Mutating a nanobody against a carboxypeptidase regulatory-like domain

The target was a carboxypeptidase regulatory-like domain-containing protein from a Gemmatimonadota bacterium, or possibly one domain of it: MMRRFPLITLLISVGCSSSSSTEPAACTKEYVYGLHAQITDARNDSAIAQGTILTLQEGSYQEVVTESWDGLMMLGAGERPGEYSVTAERLGYDRWTMSGVEILSDGCHVIPVSLRVQMAPAS

The starting binder was this nanobody: DVQLVESGGGLVQAGGSLRVSCAASGRNFIPVLMGWFRQAPGKEREFVAAIFMRSGNTYYADSVKGRFTISRDSAKNTVYLQMNSLKPEDTAVYYCAAYALDYDPDTGTTTLNLYWGQGTQVTVSS

The predicted pose of the binder on its target:
């Protein structure tokens, strides 16, 4: 279960000031990744994002991700909604693939999707 | 066609050092991740080390950490494995492996493909 945060500081007190004329009403300037992939070894759940290549494909659009965070997370589809095929590849592991990964937008930012990528060691 | 060519294998005494290299060549490709596997007689092939060609980030099997160092020359599409403090159990055929992005001009597509070298023998005598 996620920890509770005092979100009241964001939504109630500053809502009035975010109506300034320098931005379209409603959109922040933060950069949001649509895909949050956790990369683990299917046998022991160890974090193996380091050394993994994550590929997102939608039609002719291809995004190859090689950076990881905390050895566990790989991020993609930055502010780009779409329906993706997602492939994870790592030396010594079977290729992992999932199609039909839909990233939506709320009109300002993509809505993140969490994906658990469990990779099987190659025989 | 991407080809991986290993070199630098040989015979070395226990406690010694050896350096192997692997050069990737071909047309319309970009190597992404290059690394080494090894296979001793009667054993399964095992991962040794890998490096991302652009960032230089490295990964090692536990059995070689602190003794082996992988490095790259991305301008030459080449990786090196410096093997120090060698033990008889490091005796194996060492295979270069690479994930590379291939552009196919006939179809206009780019695919990530896995390539293997032919292997180079490393023998560590006691």
């Amino acid at each position: 279960m996620m920890r509770r945060f005092p979100l009241i500081t964001l939504l109630i007190s500053v809502g009035c000031s975010s109506s300034s004329s320098t931005e379209p009403a409603a959109c922040t300037k933060e950069y949001v990744y649509g895909l949050h992939a956790q990369i683990t070894d299917a046998r022991n759940d160890s974090a193996i994002a380091q050394g993994t290549i994550l590929t997102l494909q939608e039609g002719s659009y291809q995004e190859v991700v090689t950076e990881s965070w905390d050895g566990l997370m790989m991020l993609g589809a930055g502010e780009r909604p779409g329906e993706y095929s997602v492939t994870a590849e790592r030396l010594g592991y079977d290729r992992w693939t999932m199609s039909g990964v839909e990233i939506l937008s709320d009109g300002c930012h993509v809505i993140p999707v969490s994906l658990r990528v469990q990779m099987a060691p190659a025989s | 066609d991407v080809q991986l060519v290993e070199s630098g294998g040989g015979l070395v005494q226990a406690g010694g050092s050896l350096r192997v290299s692997c050069a990737a060549s071909g047309r319309n490709f970009i190597p992404v991740l290059m690394g080494w596997f090894r296979q001793a007689p009667g054993k399964e092939r095992e991962f040794v080390a890998a490096i991302f060609m652009r960032s230089g980030n490295t990964y090692y099997a536990d059995s070689v950490k602190g003794r082996f160092t992988i490095s790259r020359d991305s301008a030459k599409n080449t990786v090196y494995l410096q093997m120090n403090s060698l033990k008889p159990e490091d005796t194996a055929v060492y295979y270069c492996a690479a994930y590379a992005l291939d552009y196919d001009p006939d179809t206009g597509t780019t695919t990530l493909n896995l390539y293997w070298g032919q292997g180079t023998q490393v023998t560590v005598s006691s």

The site combined strands and loops. The target's Ile53 and Leu91 offered hydrophobic surface to the binder's Val32, Leu33, Phe37, Tyr99 and Leu112. The binder's CDR2 met the target's Gly51 and Thr66, and CDR3 extended to the target's Gln62 and Val64. Numbering here is sequential along each chain and follows no antibody scheme.

Binding was never measured, and all structures and outcomes were computed predictions. Each mutant was made from, and compared with, the best design so far, which we will call the reference. Mutations were always in the binder.

We began with p.Leu33Ile in CDR1, where leucine lay against the target's Ile53 and Leu91. The modelled interface deteriorated sharply, and the binder could not be placed reliably. Isoleucine is the same size but branches closer to the backbone, so shape probably mattered in this setting.

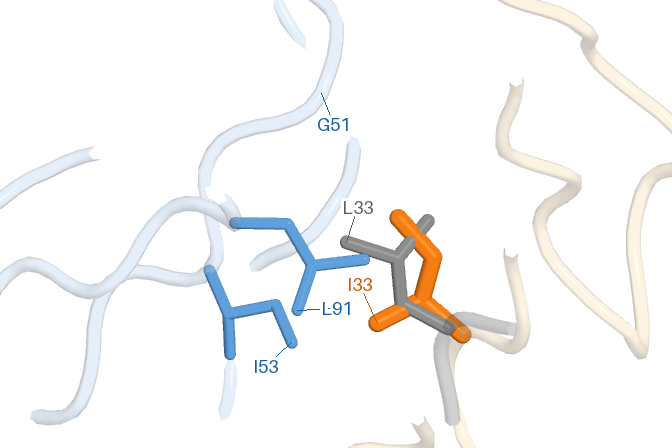
The mutation p.Leu33Ile, with the old side chain in gray, the new one in orange, and target Gly51, Ile53 and Leu91 in blue. Only one of the repeated predictions is pictured each time, with dashes for its possible hydrogen bonds; the discussion ignores those that don't recur across predictions.

Next door, p.Val32Ala shortened a side chain that touched the target's Ile53. This was predicted to be severely damaging. No dependable complex emerged, perhaps because alanine was too small to cover that hydrophobic residue.

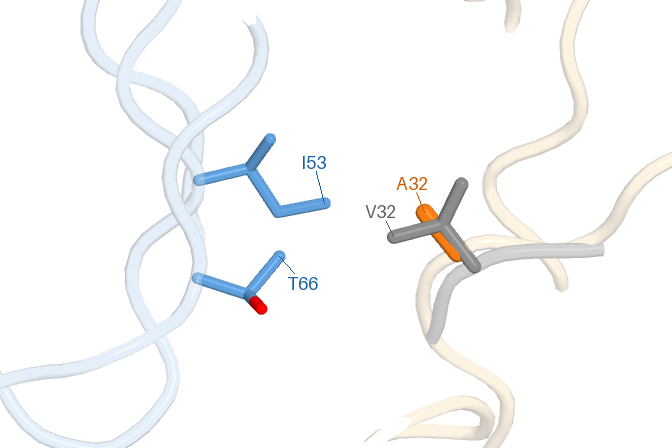
The mutation p.Val32Ala, overlaid on the reference pose, with target Ile53 and Thr66.

In CDR2, p.Tyr59Leu replaced a tyrosine that rested on the target's Gly51 and hydrogen-bonded to its backbone. The modelled interface improved, and this mutant became the reference. Leucine gave up the hydrogen bond but touched the target's Gln50 as well as Gly51. A better fit against that loop may have outweighed the lost bond.

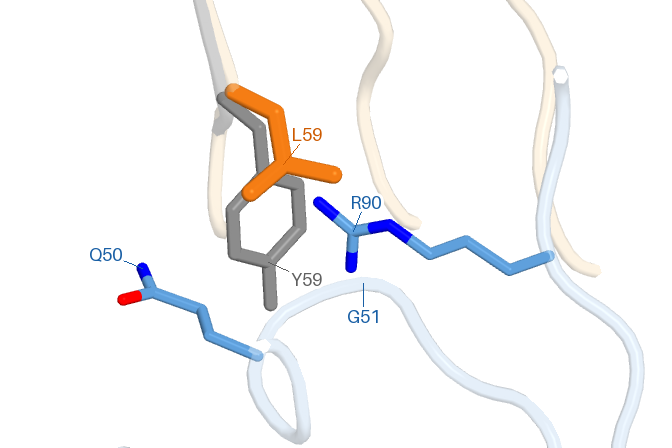
The mutation p.Tyr59Leu beside target Gln50, Gly51 and Arg90.

The double mutant p.Gly35Asp/p.Leu114Arg changed a residue in CDR1 and another in CDR3, both of which only grazed the target's Leu91. By the model, it was far less likely to bind, and its position was uncertain. Charges near a hydrophobic patch may have been costly, though either mutation could have been responsible.

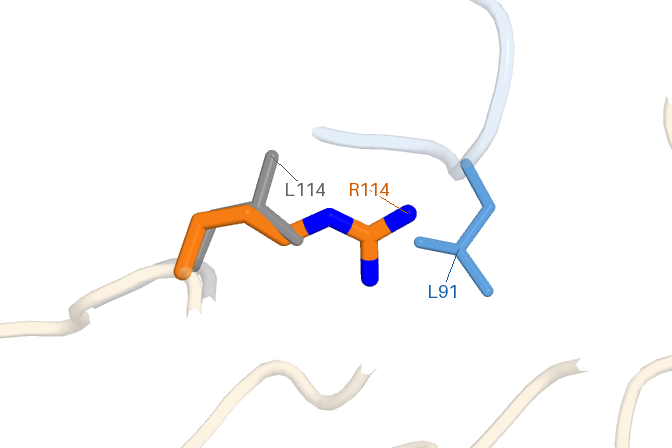
The mutation p.Leu114Arg, overlaid on the reference pose, with target Leu91.

Then p.Leu33Ile was tried with Leu59 in place, again altering the contact with the target's Ile53 and Leu91. It was predicted to be very damaging and gave no reliable arrangement. The change in CDR2 had apparently done nothing to accommodate the different branching.

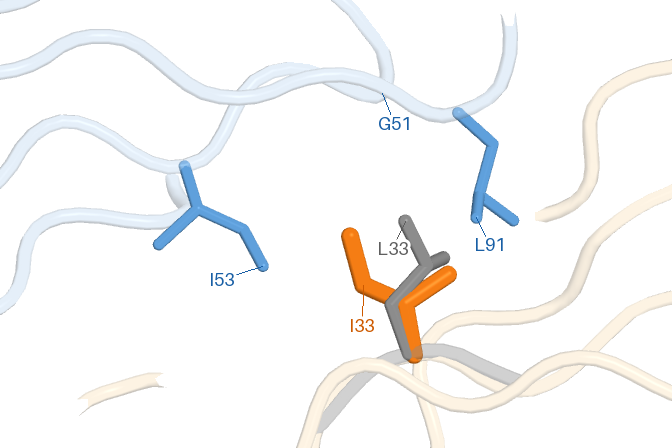
The mutation p.Leu33Ile, overlaid on the reference pose, with target Gly51, Ile53 and Leu91.

With p.Phe52His, we came to a CDR2 ring that lay across the target's Gly51, Ile53 and Thr66 in the reference. The modelled interface deteriorated greatly, leaving no trustworthy contacts to inspect. Histidine is smaller and more polar, and probably covered this surface less well.

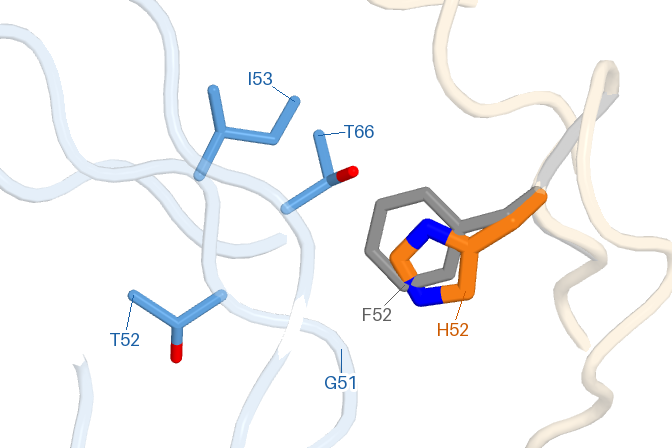
The mutation p.Phe52His, overlaid on the reference pose, with target Gly51, Thr52, Ile53 and Thr66.

The pair p.Phe52Tyr/p.Leu114Tyr added a hydroxyl to that same ring and enlarged the leucine that brushed the target's Leu91. Binding became much less likely, by the model, which settled on no clear orientation. Crowding at either position was plausible, but the two effects could not be separated.

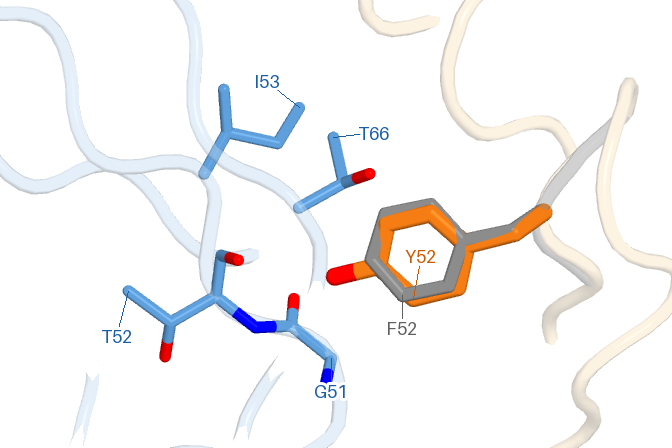
The mutation p.Phe52Tyr, overlaid on the reference pose, with target Gly51, Thr52, Ile53 and Thr66.

In CDR3, p.Tyr99Leu removed a ring that spanned the target's Ile53, Glu89, Arg90 and Leu91. The prediction was one of severe damage, without a convincing complex. Leucine presumably lacked the reach and flat face needed to bridge those residues.

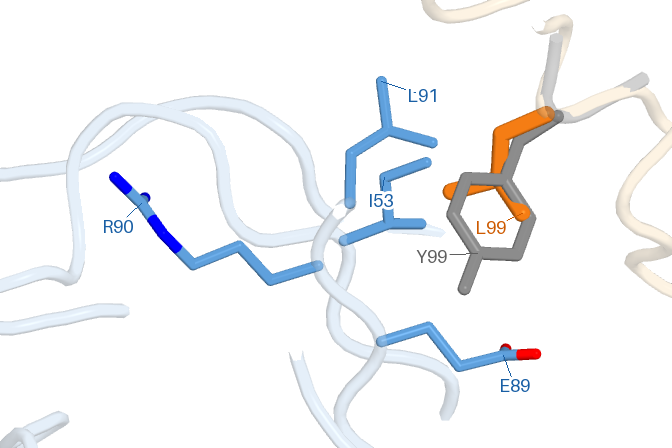
The mutation p.Tyr99Leu, overlaid on the reference pose, with target Ile53, Glu89, Arg90 and Leu91.

The mutant p.Tyr99Phe/p.Asp102Glu took the hydroxyl off that bridging tyrosine and lengthened a CDR3 aspartate that had no steady contact with the target. It was predicted to be advantageous, and both mutations entered the reference. Phe99 kept the tyrosine's target partners, while Glu102 still had no consistent one. The hydroxyl therefore seemed dispensable, but the gain could have come from a less polar ring, an indirect effect of Glu102 on the loop, or both.

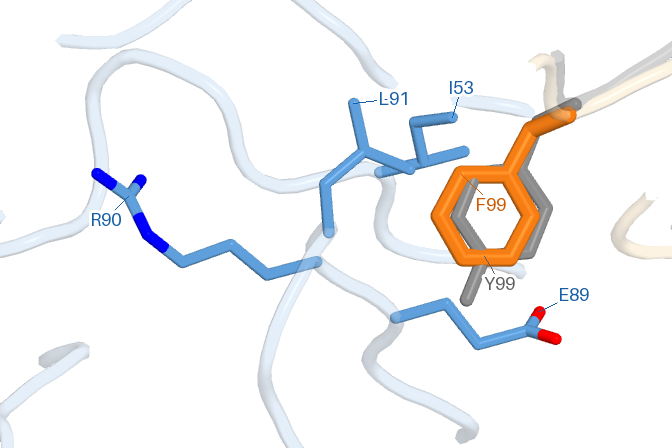
The mutation p.Tyr99Phe among target Ile53, Glu89, Arg90 and Leu91.

Also in CDR3, p.Leu101Tyr/p.Leu112Ala enlarged a leucine that touched the target's Val64 and trimmed one that now touched the target's Ile53 and Glu89. The modelled interface deteriorated badly, and the binder had no well-defined position. Excess bulk at one site or lost packing at the other could have explained it.

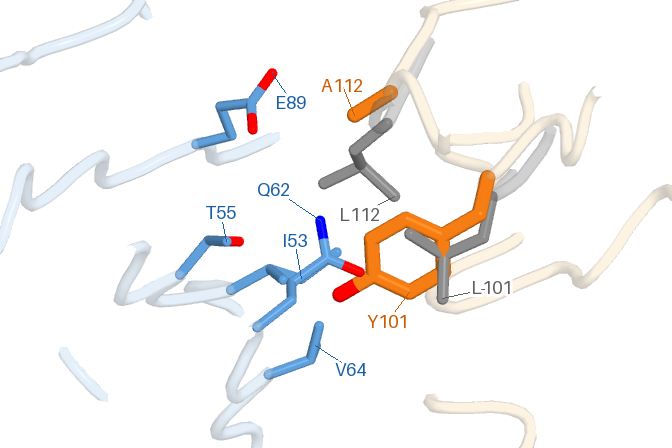
The mutations p.Leu101Tyr/p.Leu112Ala, overlaid on the reference pose, with target Ile53, Thr55, Gln62, Val64 and Glu89.

The single mutation p.Leu101Arg changed only the leucine facing the target's Val64. By the model, this mutant was far less likely to bind. Its contacts could not be assigned, but a long, charged side chain was probably a poor partner for valine.

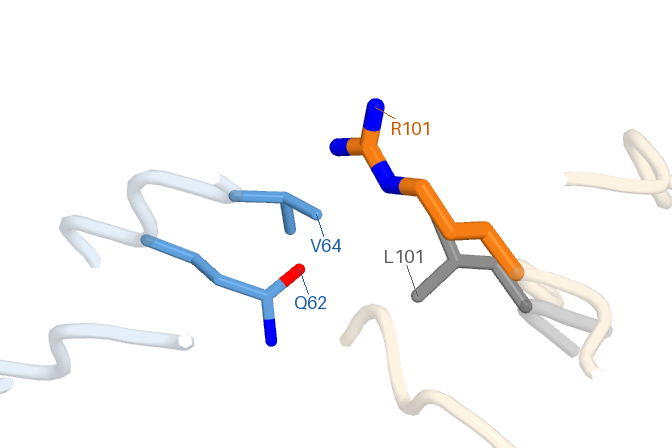
The mutation p.Leu101Arg near target Gln62 and Val64.

Back in CDR2, p.Leu59Glu put an acid where leucine met the target's Gln50 and Gly51. It was predicted to be strongly damaging. Glutamate formed a salt bridge with the target's Arg90, but the earlier packing was gone. A charge pair has to compete with water, and this one apparently did not repay the loss.

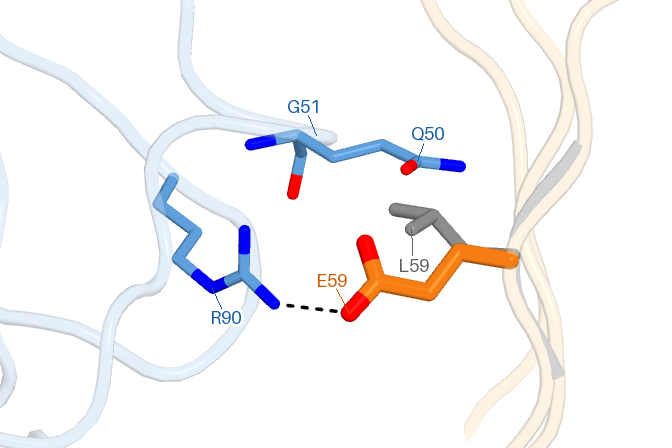
The mutation p.Leu59Glu beside target Gln50, Gly51 and Arg90.

Next, p.Phe52Ser removed the ring covering the target's Gly51, Ile53 and Thr66. A steep deterioration of the modelled interface followed, with no credible placement. Small, polar serine probably left that surface uncovered.

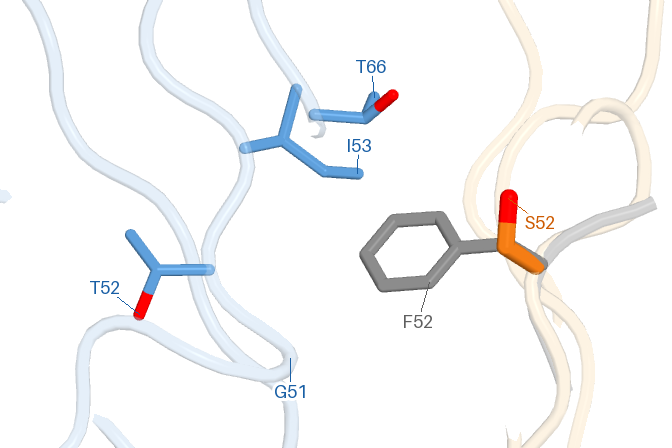
The mutation p.Phe52Ser, overlaid on the reference pose, with target Gly51, Thr52, Ile53 and Thr66.

The mutation p.Leu112Phe introduced a ring where leucine lay against the target's Ile53 and Glu89. The model made binding much less likely and offered no reliable geometry. Since both residues are hydrophobic, size or shape was the likelier problem.

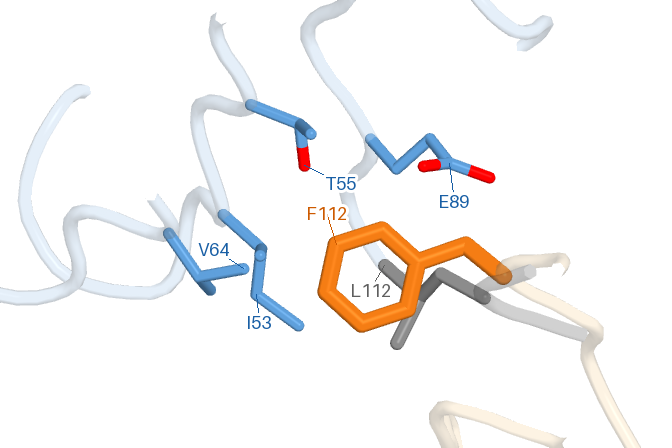
The mutation p.Leu112Phe, overlaid on the reference pose, with target Ile53, Thr55, Val64 and Glu89.

With p.Phe52Arg, the ring over the target's Gly51, Ile53 and Thr66 became a flexible, positively charged chain. This was predicted to be highly damaging, and the complex was left unresolved. Together with histidine and serine, it suggested that this spot needed a nonpolar ring.

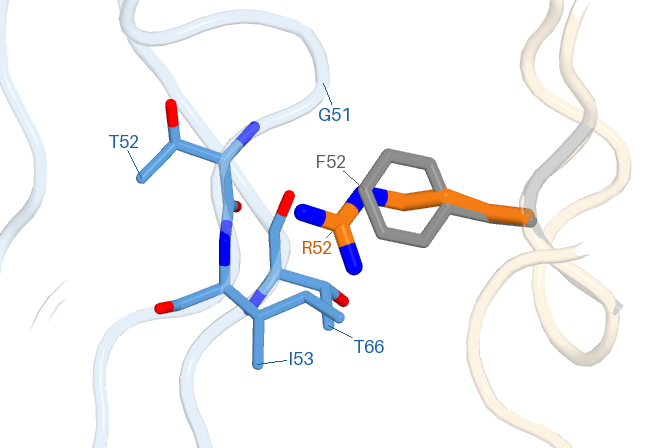
The mutation p.Phe52Arg, overlaid on the reference pose, with target Gly51, Thr52, Ile53 and Thr66.

Then p.Leu33Ile was tried on the current reference, again replacing the leucine against the target's Ile53 and Leu91. The modelled interface improved, and the mutant became the reference. Isoleucine touched the same two residues, so the contacts did not explain the gain. Only p.Tyr99Phe/p.Asp102Glu had been added since the previous attempt. Because Phe99 shared both target partners with Ile33, a subtle shift in their joint packing was one possibility, though Glu102 could not be excluded.

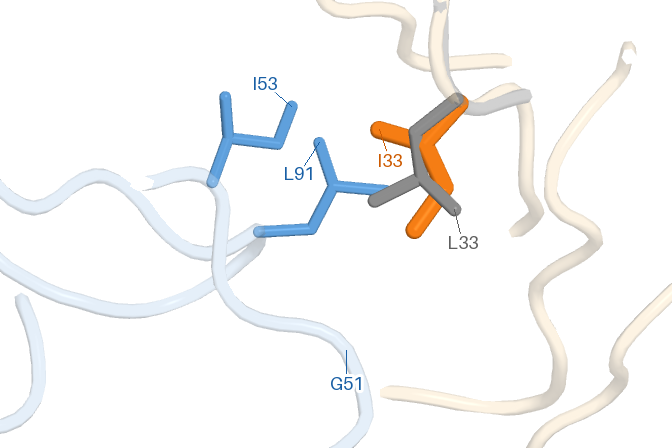
The mutation p.Leu33Ile beside target Gly51, Ile53 and Leu91.

At the neighbouring position, p.Val32Tyr placed a large ring where valine touched the target's Ile53. By the model, the mutant was far less likely to bind, and it had no secure position. With alanine also disfavored, the space seemed suited to something near valine's size.

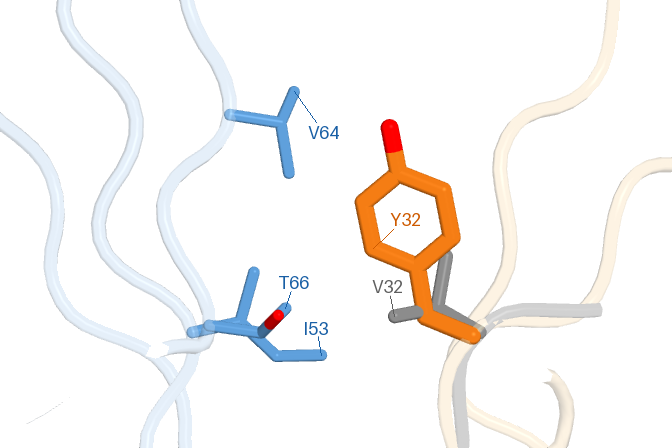
The mutation p.Val32Tyr, overlaid on the reference pose, with target Ile53, Val64 and Thr66.

The reversion p.Leu59Tyr replaced the leucine on the target's Gln50 and Gly51. The modelled interface deteriorated, and the reference was kept. Tyrosine touched only Gly51, without its original hydrogen bond, while the binder's Ile33 gained a contact with that glycine. This supported the idea that reaching the target's Gln50 was useful.

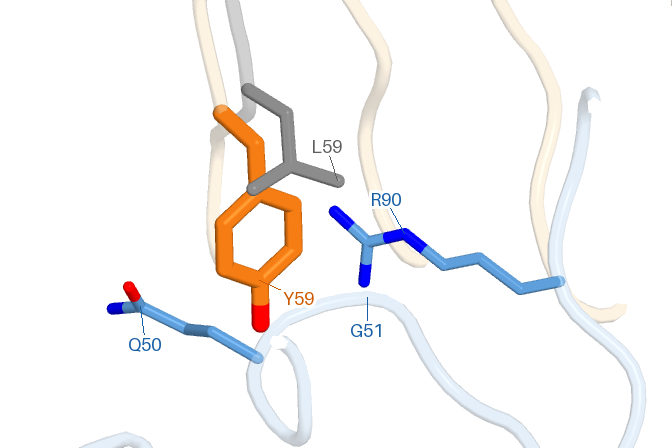
The mutation p.Leu59Tyr beside target Gln50, Gly51 and Arg90.

The best design overall thus carried p.Leu33Ile/p.Tyr59Leu/p.Tyr99Phe/p.Asp102Glu. Its interface was confidently predicted, and by the model it was far more likely to bind than the starting nanobody. Its sequence was: DVQLVESGGGLVQAGGSLRVSCAASGRNFIPVIMGWFRQAPGKEREFVAAIFMRSGNTLYADSVKGRFTISRDSAKNTVYLQMNSLKPEDTAVYYCAAFALEYDPDTGTTTLNLYWGQGTQVTVSS

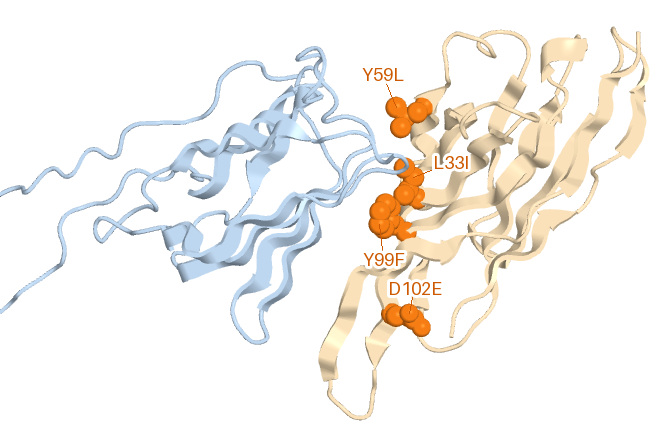
The whole final complex, with the target in pale blue, the binder in pale orange, and side chains that differ from the start as orange spheres.

So what did this target want from a binder? The predictions favored closely fitted hydrophobic cover for the target's Ile53 and Leu91, supplied by the binder's aliphatic Val32, Ile33 and Leu112 and an aromatic ring at 99. Isoleucine at 33 was favored only once Phe99 and Glu102 were present. Around that core, they favored Phe52 over the target's Gly51 and Thr66, Leu59 against the target's Gln50 and Gly51, and Leu101 on the target's Val64. The binder's framework Phe37 touched the target's Leu91 and Gly92, and the binder's Thr110 made a backbone hydrogen bond to the target's Gln62, but neither was varied.

The predictions argued against charge at binder positions 52, 59 and 101, against losing the nonpolar ring at 52 or the ring at 99, against shrinking Val32, and against rings at 32 or 112. At position 59, snug packing appeared to count for more than either a hydrogen bond or a salt bridge.